# Antibody recognition of a charged and aromatic helical surface

A surface that mixes charged and aromatic side chains asks a binder to cover nonpolar rings without leaving buried charges unpaired. A largely helical site on a TPR repeat-containing protein from Methanobrevibacter poses this problem to an antibody Fv. All structures and binding effects described here come from computation rather than measurement.

Target sequence: MPTCPNCGSWVDEGDSICSCGASVGGFSLGTENFENEIRELYRQAHVFRDKGNYYDAIKLYEEIIDEIDGRNLNDCGDAWFFRPKAEKELEEIRKRAKL

Starting Fv: VH: QVQLVQSGAEVKKPGASVKVSCKASGYTFTDYELSWVRQAPGQGLEWMGVIGVGIGALYAQKLQGRVTMTTDTSTSTAYMELRSLRSDDTAVYYCARADDGSMDVWGQGTTVTVSS VL: DIQMTQSPSSLSASVGDRVTITCRASEDVFYYLSWYQQKPGKAPKLLIYAAGTLQTGVPSRFSGSGSGTDFTLTISSLQPEDFATYYCQQYFSVYTFGQGTKLEIK

Co-folded model of the target and the binder:
């Protein structure tokens, strides 16, 4: 969880203004962490999928979508890249699971 | 007939900017992402970035801060602007339609020459 | 970024030869690997996507194999029109190209 460099309070990664009134959206520190988190979820979901653990793979692909959808697009950075990819993977897995 | 048609060749001086257009036709523009790829004379392909139409852009780290990719959905046209040009930016610039990252349709290329 | 390394950088071959070009990724890219052919003065042309799926209209003498980090493009019987430069490209995370393999007539 990032902290405001002006006052030290916790700041949600989607916020552009801290409760103290300082602008925090320009820092991009939370965006870089978010990008890395989504990238790791995507990779881990593929590991579960390849092991045949479709339940856990689905959970992680859904988490990617939910995390991105819960965030302002301008604060997603490069993570937006993975939303349509996760949707496609969910579609493919759901087909396999219903064999 | 899926087609990407790019703007014409450009000659620029170092320090200038260039903006290349890529007009799409024959498919639903908002359903695909567009990548920009360049190729310096005698060199390989270098990926520059990708834009999800109506969503956002992701740029190659080497170009971060110098490149801007945009779209105009009303004209089904994508744009790539490269700023602070240097002589090693001399290249052919391609736009390409990507389906999940695989680039199945390419524009004809736009030659940009940066002469010092 | 995921680095893509092709081997060889160039090769000479005769019509009818079996040609193999390899591509190695610095990280696991699963099956998210495409191969492109480029002739001088032309835009690249997609040959293979998803490591081994042939693009519509591409001759069956082209094939791709591999997964993870090691991939191979094979031309089973080289034709005169196959002399070109070949590129691999990963699309698992961001997109990166290999440096290319120039295939020349012997």
């Amino acid at each position: 969880m990032p902290t405001c460099p002006n006052c030290g309070s916790w700041v949600d990664e989607g916020d552009s203004i801290c409760s103290c009134g300082a602008s925090v959206g320009g820092f991009s520190l939370g965006t870089e962490n978010f990008e890395n988190e989504i990238r790791e979820l995507y990779r881990q979901a593929h590991v579960f999928r390849d092991k045949g653990n479709y339940y856990d793979a689905i959970k992680l692909y859904e988490e990617i979508i939910d995390e991105i959808d819960g965030r302002n697009l301008n604060d997603c950075g490069d993570a937006w890249f993975f939303r349509p990819k996760a949707e496609k993977e969910l579609e493919e897995i759901r087909k396999r699971a219903k064999l | 007939q899926v087609q990407l048609v790019q703007s014409g060749a450009e000659v620029k001086k170092p320090g200038a900017s260039v903006k290349v257009s890529c007009k799409a036709s024959g498919y639903t523009f908002t359903d695909y992402e567009l990548s920009w790829v360049r190729q310096a004379p005698g060199q390989g392909l270098e990926w520059m970035g990708v834009i999800g139409v109506g969503i956002g852009a992701l740029y190659a780290q080497k170009l971060q801060g110098r490149v801007t990719m945009t779209t105009d959905t009303s004209t089904s046209t994508a744009y790539m602007e490269l700023r602070s040009l240097r002589s090693d930016d001399t290249a052919v610039y391609y736009c390409a339609r990507a389906d999940d990252g695989s680039m199945d349709v390419w524009g004809q290329g736009t030659t940009v020459t940066v002469s010092s | 970024d995921i680095q893509m390394t092709q081997s060889p950088s160039s090769l000479s071959a005769s019509v009818g030869d079996r040609v193999t070009i390899t591509c190695r990724a610095s990280e696991d890219v699963f099956y998210y690997l495409s191969w492109y052919q480029q002739k001088p003065g032309k835009a690249p042309k997609l040959l293979i996507y998803a490591a081994g799926t042939l693009q519509t209209g591409v001759p069956s003498r082209f094939s791709g194999s591999g997964s993870g980090t090691d991939f191979t493009l094979t031309i089973s019987s080289l034709q005169p029109e196959d002399f070109a430069t070949y590129y691999c490209q990963q699309y698992f995370s961001v997109y990166t190209f290999g440096q290319g393999t120039k295939l020349e007539i012997k």

Numbering is sequential along each chain. Antibody residues are labelled heavy or light, and unlabelled residues belong to the target. The parent sequence is the best design at each stage.

## 1. Heavy Gly52→Trp and Ile55→Lys

Applied to the starting Fv, heavy Gly52→Trp and Ile55→Lys are predicted to favor binding strongly. In CDR-H2, the glycine only grazes Trp80, whereas the indole covers Phe81 and Pro84. The lysine trades isoleucine's contact with Trp80 for a salt bridge to Glu87. Nonpolar burial and charge pairing may both contribute, and both mutations are carried forward.

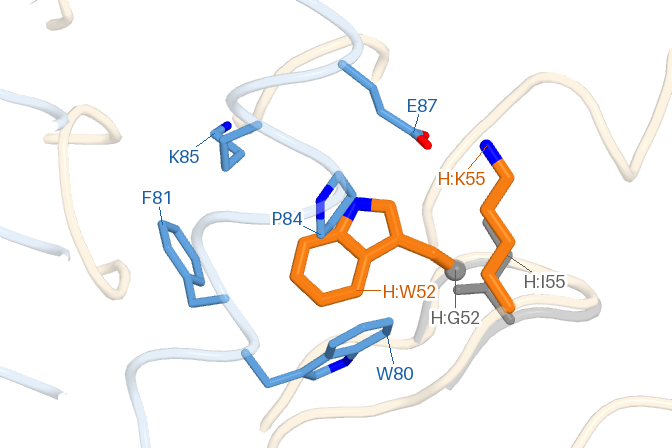
Heavy Gly52→Trp and Ile55→Lys near Phe81, Pro84 and Glu87, with the old binder overlaid on the new pose, old side chains gray, new ones orange and target residues blue. Dashes in these pictures mark polar contacts in a single prediction; only those that persist from model to model count as bonds in the text.

## 2. Light Tyr32→Phe

The model indicates that light Tyr32→Phe greatly weakens the interface. This CDR-L1 tyrosine hydrogen-bonds to His46, Arg49 and Glu89. Phenylalanine lies against Tyr42 and His46 but makes none of those bonds, and the pose shifts, suggesting that the hydroxyl helps anchor the loop.

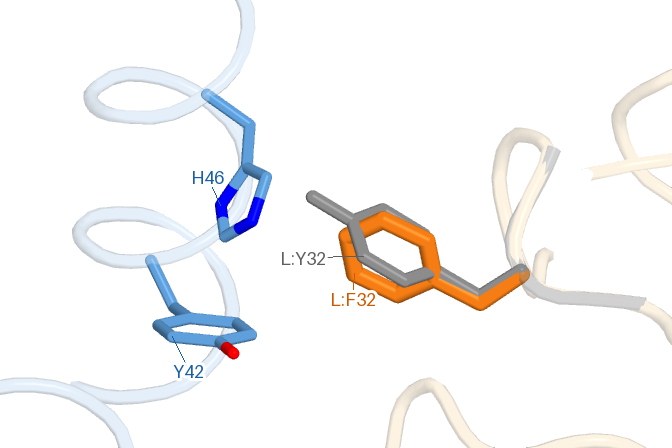
Light Tyr32→Phe beside Tyr42 and His46, with the old binder overlaid on the new pose.

## 3. Light Ser93→Gly and Tyr95→Leu

If the binder acquires light Ser93→Gly and Tyr95→Leu, the complex is expected to be much less stable. In CDR-L3, glycine, like serine, scarcely reaches the target. Leucine retains tyrosine's contact with Phe81 but loses its hydrogen bond to Lys85. That loss or greater loop flexibility could be responsible.

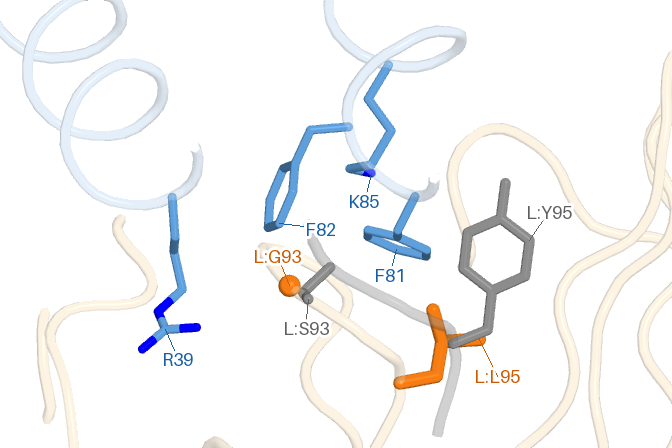
Light Ser93→Gly and Tyr95→Leu near Arg39, Phe81, Phe82 and Lys85.

## 4. Heavy Leu58→Gln and light Phe30→Tyr

Computationally, the design carrying heavy Leu58→Gln and light Phe30→Tyr binds far less favorably than the parent sequence. The CDR-H2 glutamine keeps leucine's contact with Phe81 and adds hydrogen bonds to Asp78 and the Phe81 backbone. In CDR-L1, phenylalanine meets Arg43, His46 and Val47, but tyrosine retains only His46. The lost packing may outweigh the new bonds, although this design cannot separate the mutations.

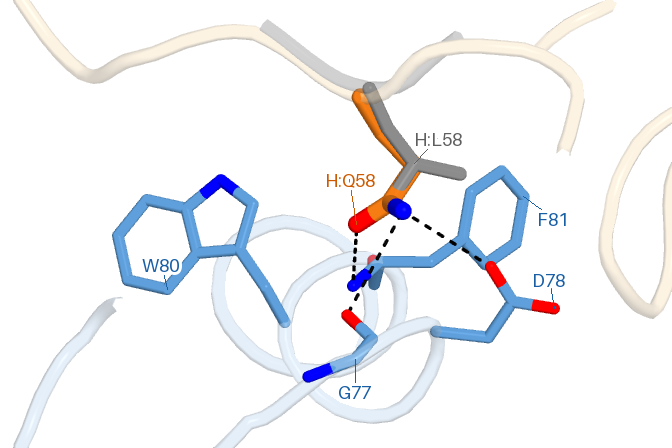
Heavy Leu58→Gln near Gly77, Asp78, Trp80 and Phe81.

## 5. Light Phe92→Leu

With light Phe92→Leu in place, the binder is predicted to fall far short of the parent sequence. The CDR-L3 ring rests against Tyr42, Arg43 and His46, whereas leucine contacts Arg39. Light Glu27 and light Asp28 also lose their bonds to Arg43, so the ring may help position CDR-L1.

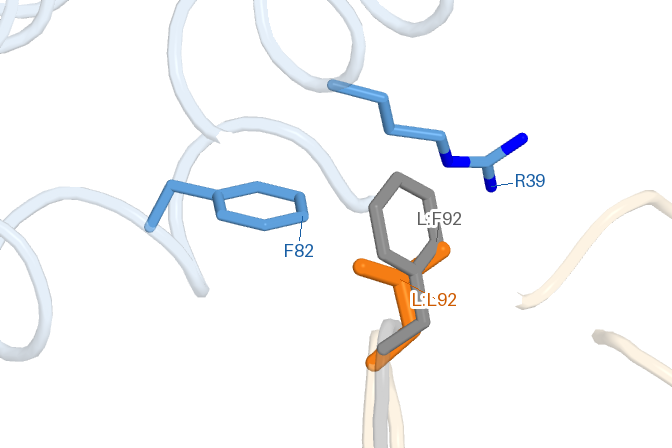
Light Phe92→Leu near Arg39 and Phe82, with the old binder overlaid on the new pose.

## 6. Light Ser93→Met

On this prediction, light Ser93→Met makes binding much weaker. Methionine presses against Arg39, Phe81 and Phe82, which serine only skims. However, heavy Lys55 loses its salt bridge and light Tyr31 its hydrogen bond to Arg49, suggesting that bulk here disturbs the wider fit.

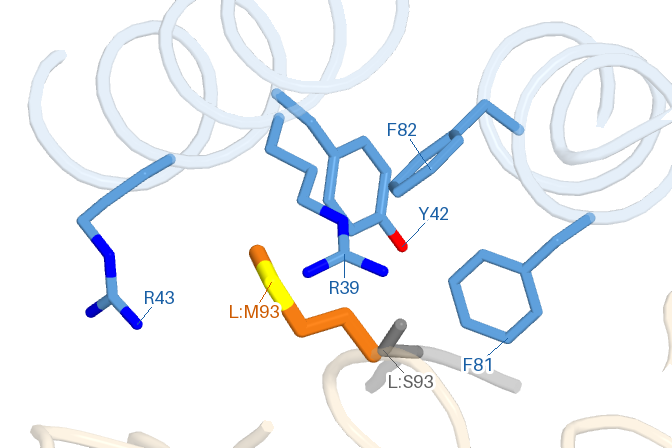
Light Ser93→Met among Arg39, Phe81 and Phe82.

## 7. Light Tyr32→Glu

Applied to the parent sequence, light Tyr32→Glu strongly disfavors modelled binding. Glutamate hydrogen-bonds to Tyr42 and His46 but gives up tyrosine's bonds to Arg49 and Glu89. Its carboxylate sits near Glu89, probably adding repulsion to the cost of the broken network.

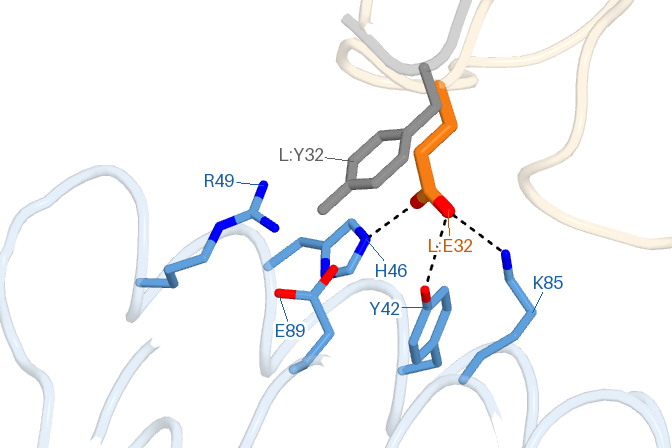
Light Tyr32→Glu near Tyr42, His46, Arg49 and Glu89.

## 8. Heavy Gly101→Glu and light Phe92→Ile

According to the model, heavy Gly101→Glu with light Phe92→Ile severely weakens the interface. The original CDR-H3 glycine just brushes Lys85, while the phenylalanine spans Tyr42, Arg43 and His46. The variant cannot be placed reliably on the target, so contacts cannot explain the result.

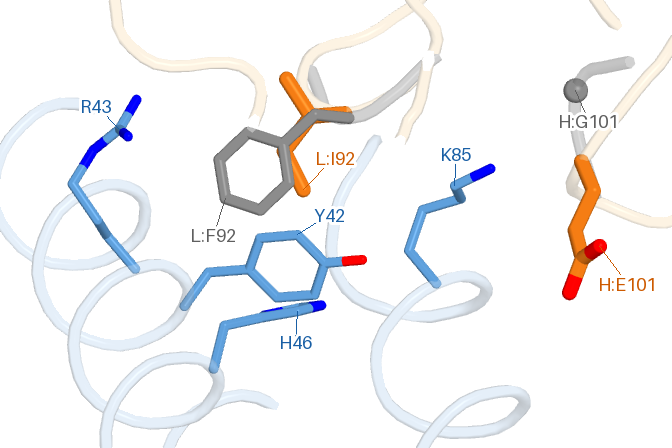
Heavy Gly101→Glu and light Phe92→Ile overlaid on the earlier pose, near Tyr42, Arg43, His46 and Lys85.

## 9. Heavy Leu58→Gln

Assuming the binder acquires heavy Leu58→Gln alone, the complex is predicted to be more stable. Where leucine simply touches Phe81, glutamine also meets Asp78 and hydrogen-bonds to it and to the Gly77 and Phe81 backbones. An amide appears to suit these polar groups, which implicates light Phe30→Tyr in the decline of design 4. The glutamine joins the parent sequence.

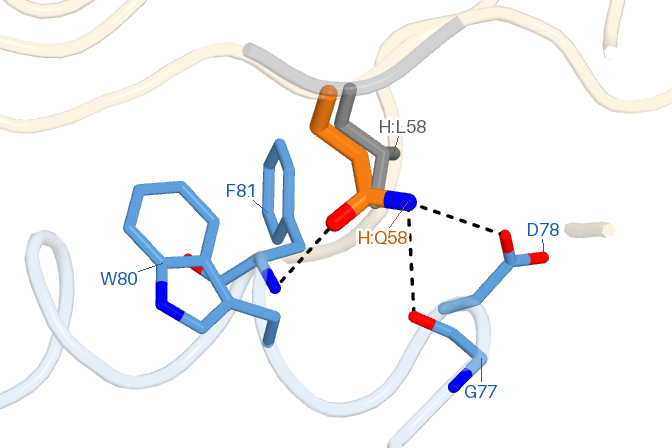
Heavy Leu58→Gln beside Gly77, Asp78 and Phe81.

## 10. Light Phe92→Tyr

In the computed comparison, the design carrying light Phe92→Tyr binds about as well as the parent sequence. The ring keeps Tyr42 and His46, although Arg43 loses its contacts with this position, light Glu27 and light Asp28. Retained aromatic packing may explain the tolerance. The parent sequence keeps phenylalanine.

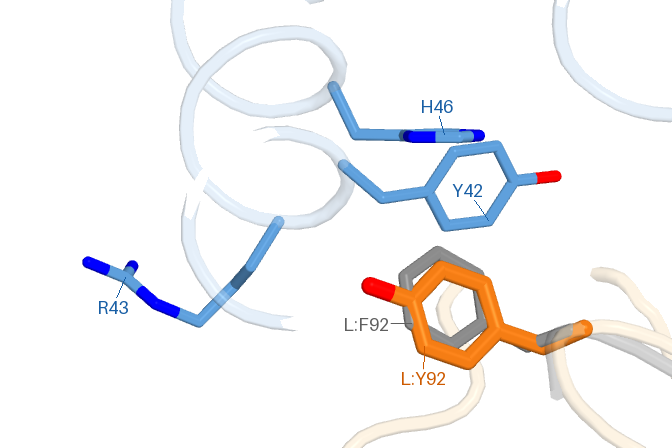
Light Phe92→Tyr near Tyr42, Arg43 and His46.

## 11. Heavy Gly56→Asp and Gln58→Phe

With heavy Gly56→Asp and Gln58→Phe in CDR-H2, the binder is expected to underperform the parent sequence. Aspartate leans on Trp80, which glycine hardly reaches. Phenylalanine contacts Asp78, Trp80 and Phe81 but forfeits glutamine's hydrogen bonds. Either that forfeit or the cost of partly burying a carboxylate could explain the decline.

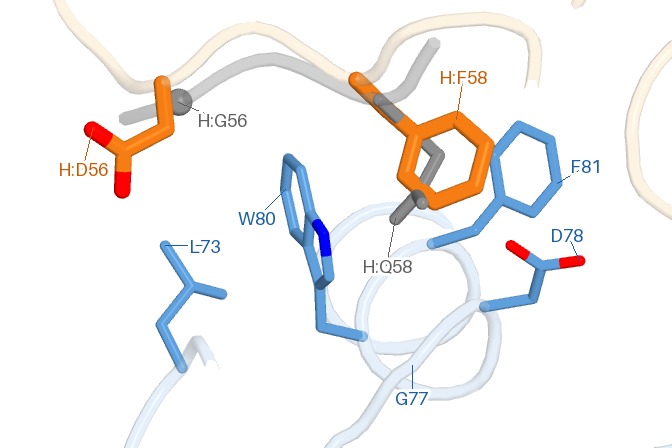
Heavy Gly56→Asp and Gln58→Phe near Gly77, Asp78, Trp80 and Phe81.

## 12. Light Phe92→Leu in the updated parent sequence

With heavy Gln58 now present, light Phe92→Leu again makes predicted binding much weaker. Leucine abandons Tyr42, Arg43 and His46 for Arg39 and Phe82. The pose shifts, breaking heavy-chain bonds to Gly77, Asp78 and Glu87, which supports an anchoring role for the ring.

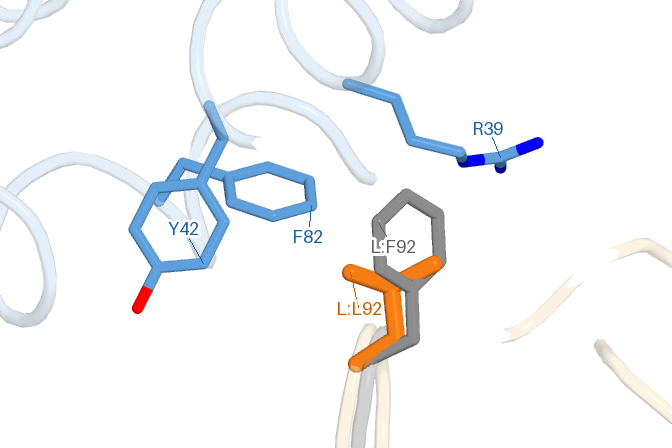
Light Phe92→Leu near Arg39, Tyr42 and Phe82, with the old binder overlaid on the new pose.

## 13. Heavy Asp100→Leu and light Ser93→Ala

Applied together, heavy Asp100→Leu and light Ser93→Ala sharply disfavor computed binding. In CDR-H3, leucine keeps contact with Lys88, lies along Pro84 and Lys85, and removes a like charge near Glu89, but sacrifices the salt bridge to Lys85. Alanine adds Phe81 to serine's contact with Phe82. Heavy Lys55 also loses Glu87, so lost charge pairing is a plausible cause, though neither mutation is isolated.

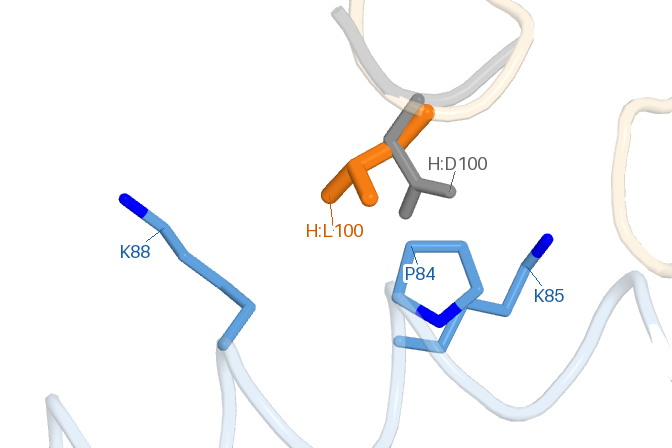
Heavy Asp100→Leu near Pro84, Lys85 and Lys88, with the old binder overlaid on the new pose.

## 14. Light Phe30→Trp

The model finds that light Phe30→Trp weakens the interface. Tryptophan preserves the contacts with Arg43, His46 and Val47 and adds a hydrogen bond to Asp50, so local contacts do not explain the decline. Heavy Trp52 and light Tyr91 both lose Lys85, perhaps because the larger ring alters the fit.

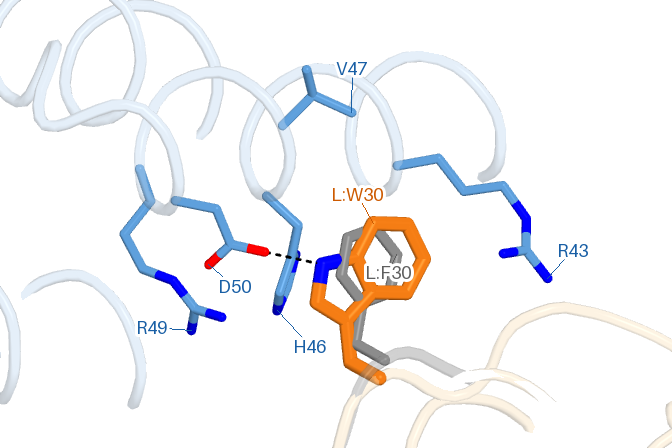
Light Phe30→Trp near Arg43, His46, Val47 and Asp50.

## 15. Light Ser93→Asp

If the binder acquires light Ser93→Asp, the complex is expected to be more stable. Aspartate keeps serine's contact with Phe82 and reaches Arg39, forming a salt bridge. A short acid apparently complements this arginine without methionine's bulk, and the mutation is retained.

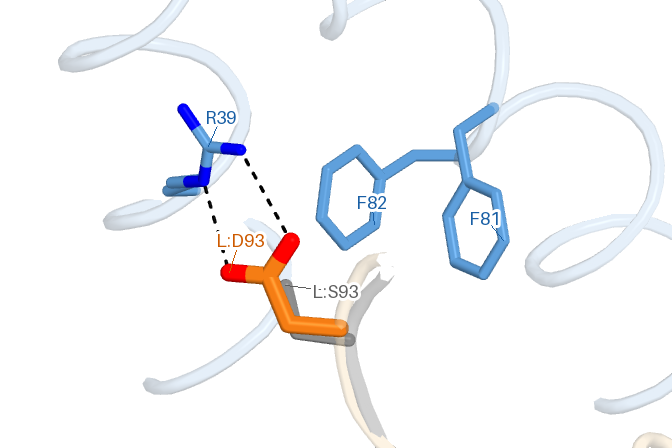
Light Ser93→Asp beside Arg39, Phe81 and Phe82.

## What the target asks of a binder

The best design combines heavy Gly52→Trp, Ile55→Lys and Leu58→Gln with light Ser93→Asp. Its interface is confidently modelled, and it is predicted to bind far better than the starting Fv.

Final sequence: VH: QVQLVQSGAEVKKPGASVKVSCKASGYTFTDYELSWVRQAPGQGLEWMGVIWVGKGAQYAQKLQGRVTMTTDTSTSTAYMELRSLRSDDTAVYYCARADDGSMDVWGQGTTVTVSS VL: DIQMTQSPSSLSASVGDRVTITCRASEDVFYYLSWYQQKPGKAPKLLIYAAGTLQTGVPSRFSGSGSGTDFTLTISSLQPEDFATYYCQQYFDVYTFGQGTKLEIK

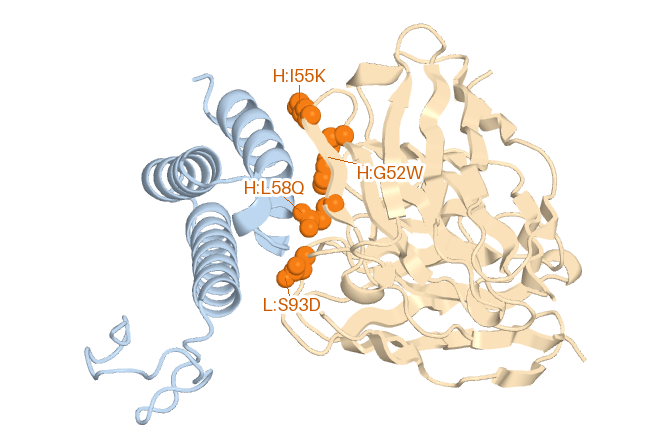
The final complex, with the target pale blue, the binder pale orange and side chains that differ from the start as orange spheres.

Around His46, the predictions favor aromatic side chains: phenylalanine at light 30, tyrosine with its hydroxyl at light 32, and either at light 92. Around Phe81, they favor an amide at heavy 58 and the pair of heavy Trp52 and heavy Lys55, with light Tyr95 retained alongside. Complementary charges complete the modelled interface, as heavy Lys55 meets Glu87, heavy Asp99 meets Lys88, heavy Asp100 meets Lys85, light Glu27 meets Arg43 and light Asp93 meets Arg39.

The predictions disfavor an aliphatic residue at light 92, larger rings at light 30, methionine at light 93, and phenylalanine or glutamate at light 32. More tentatively, they argue against trading established hydrogen bonds or salt bridges for additional nonpolar contact.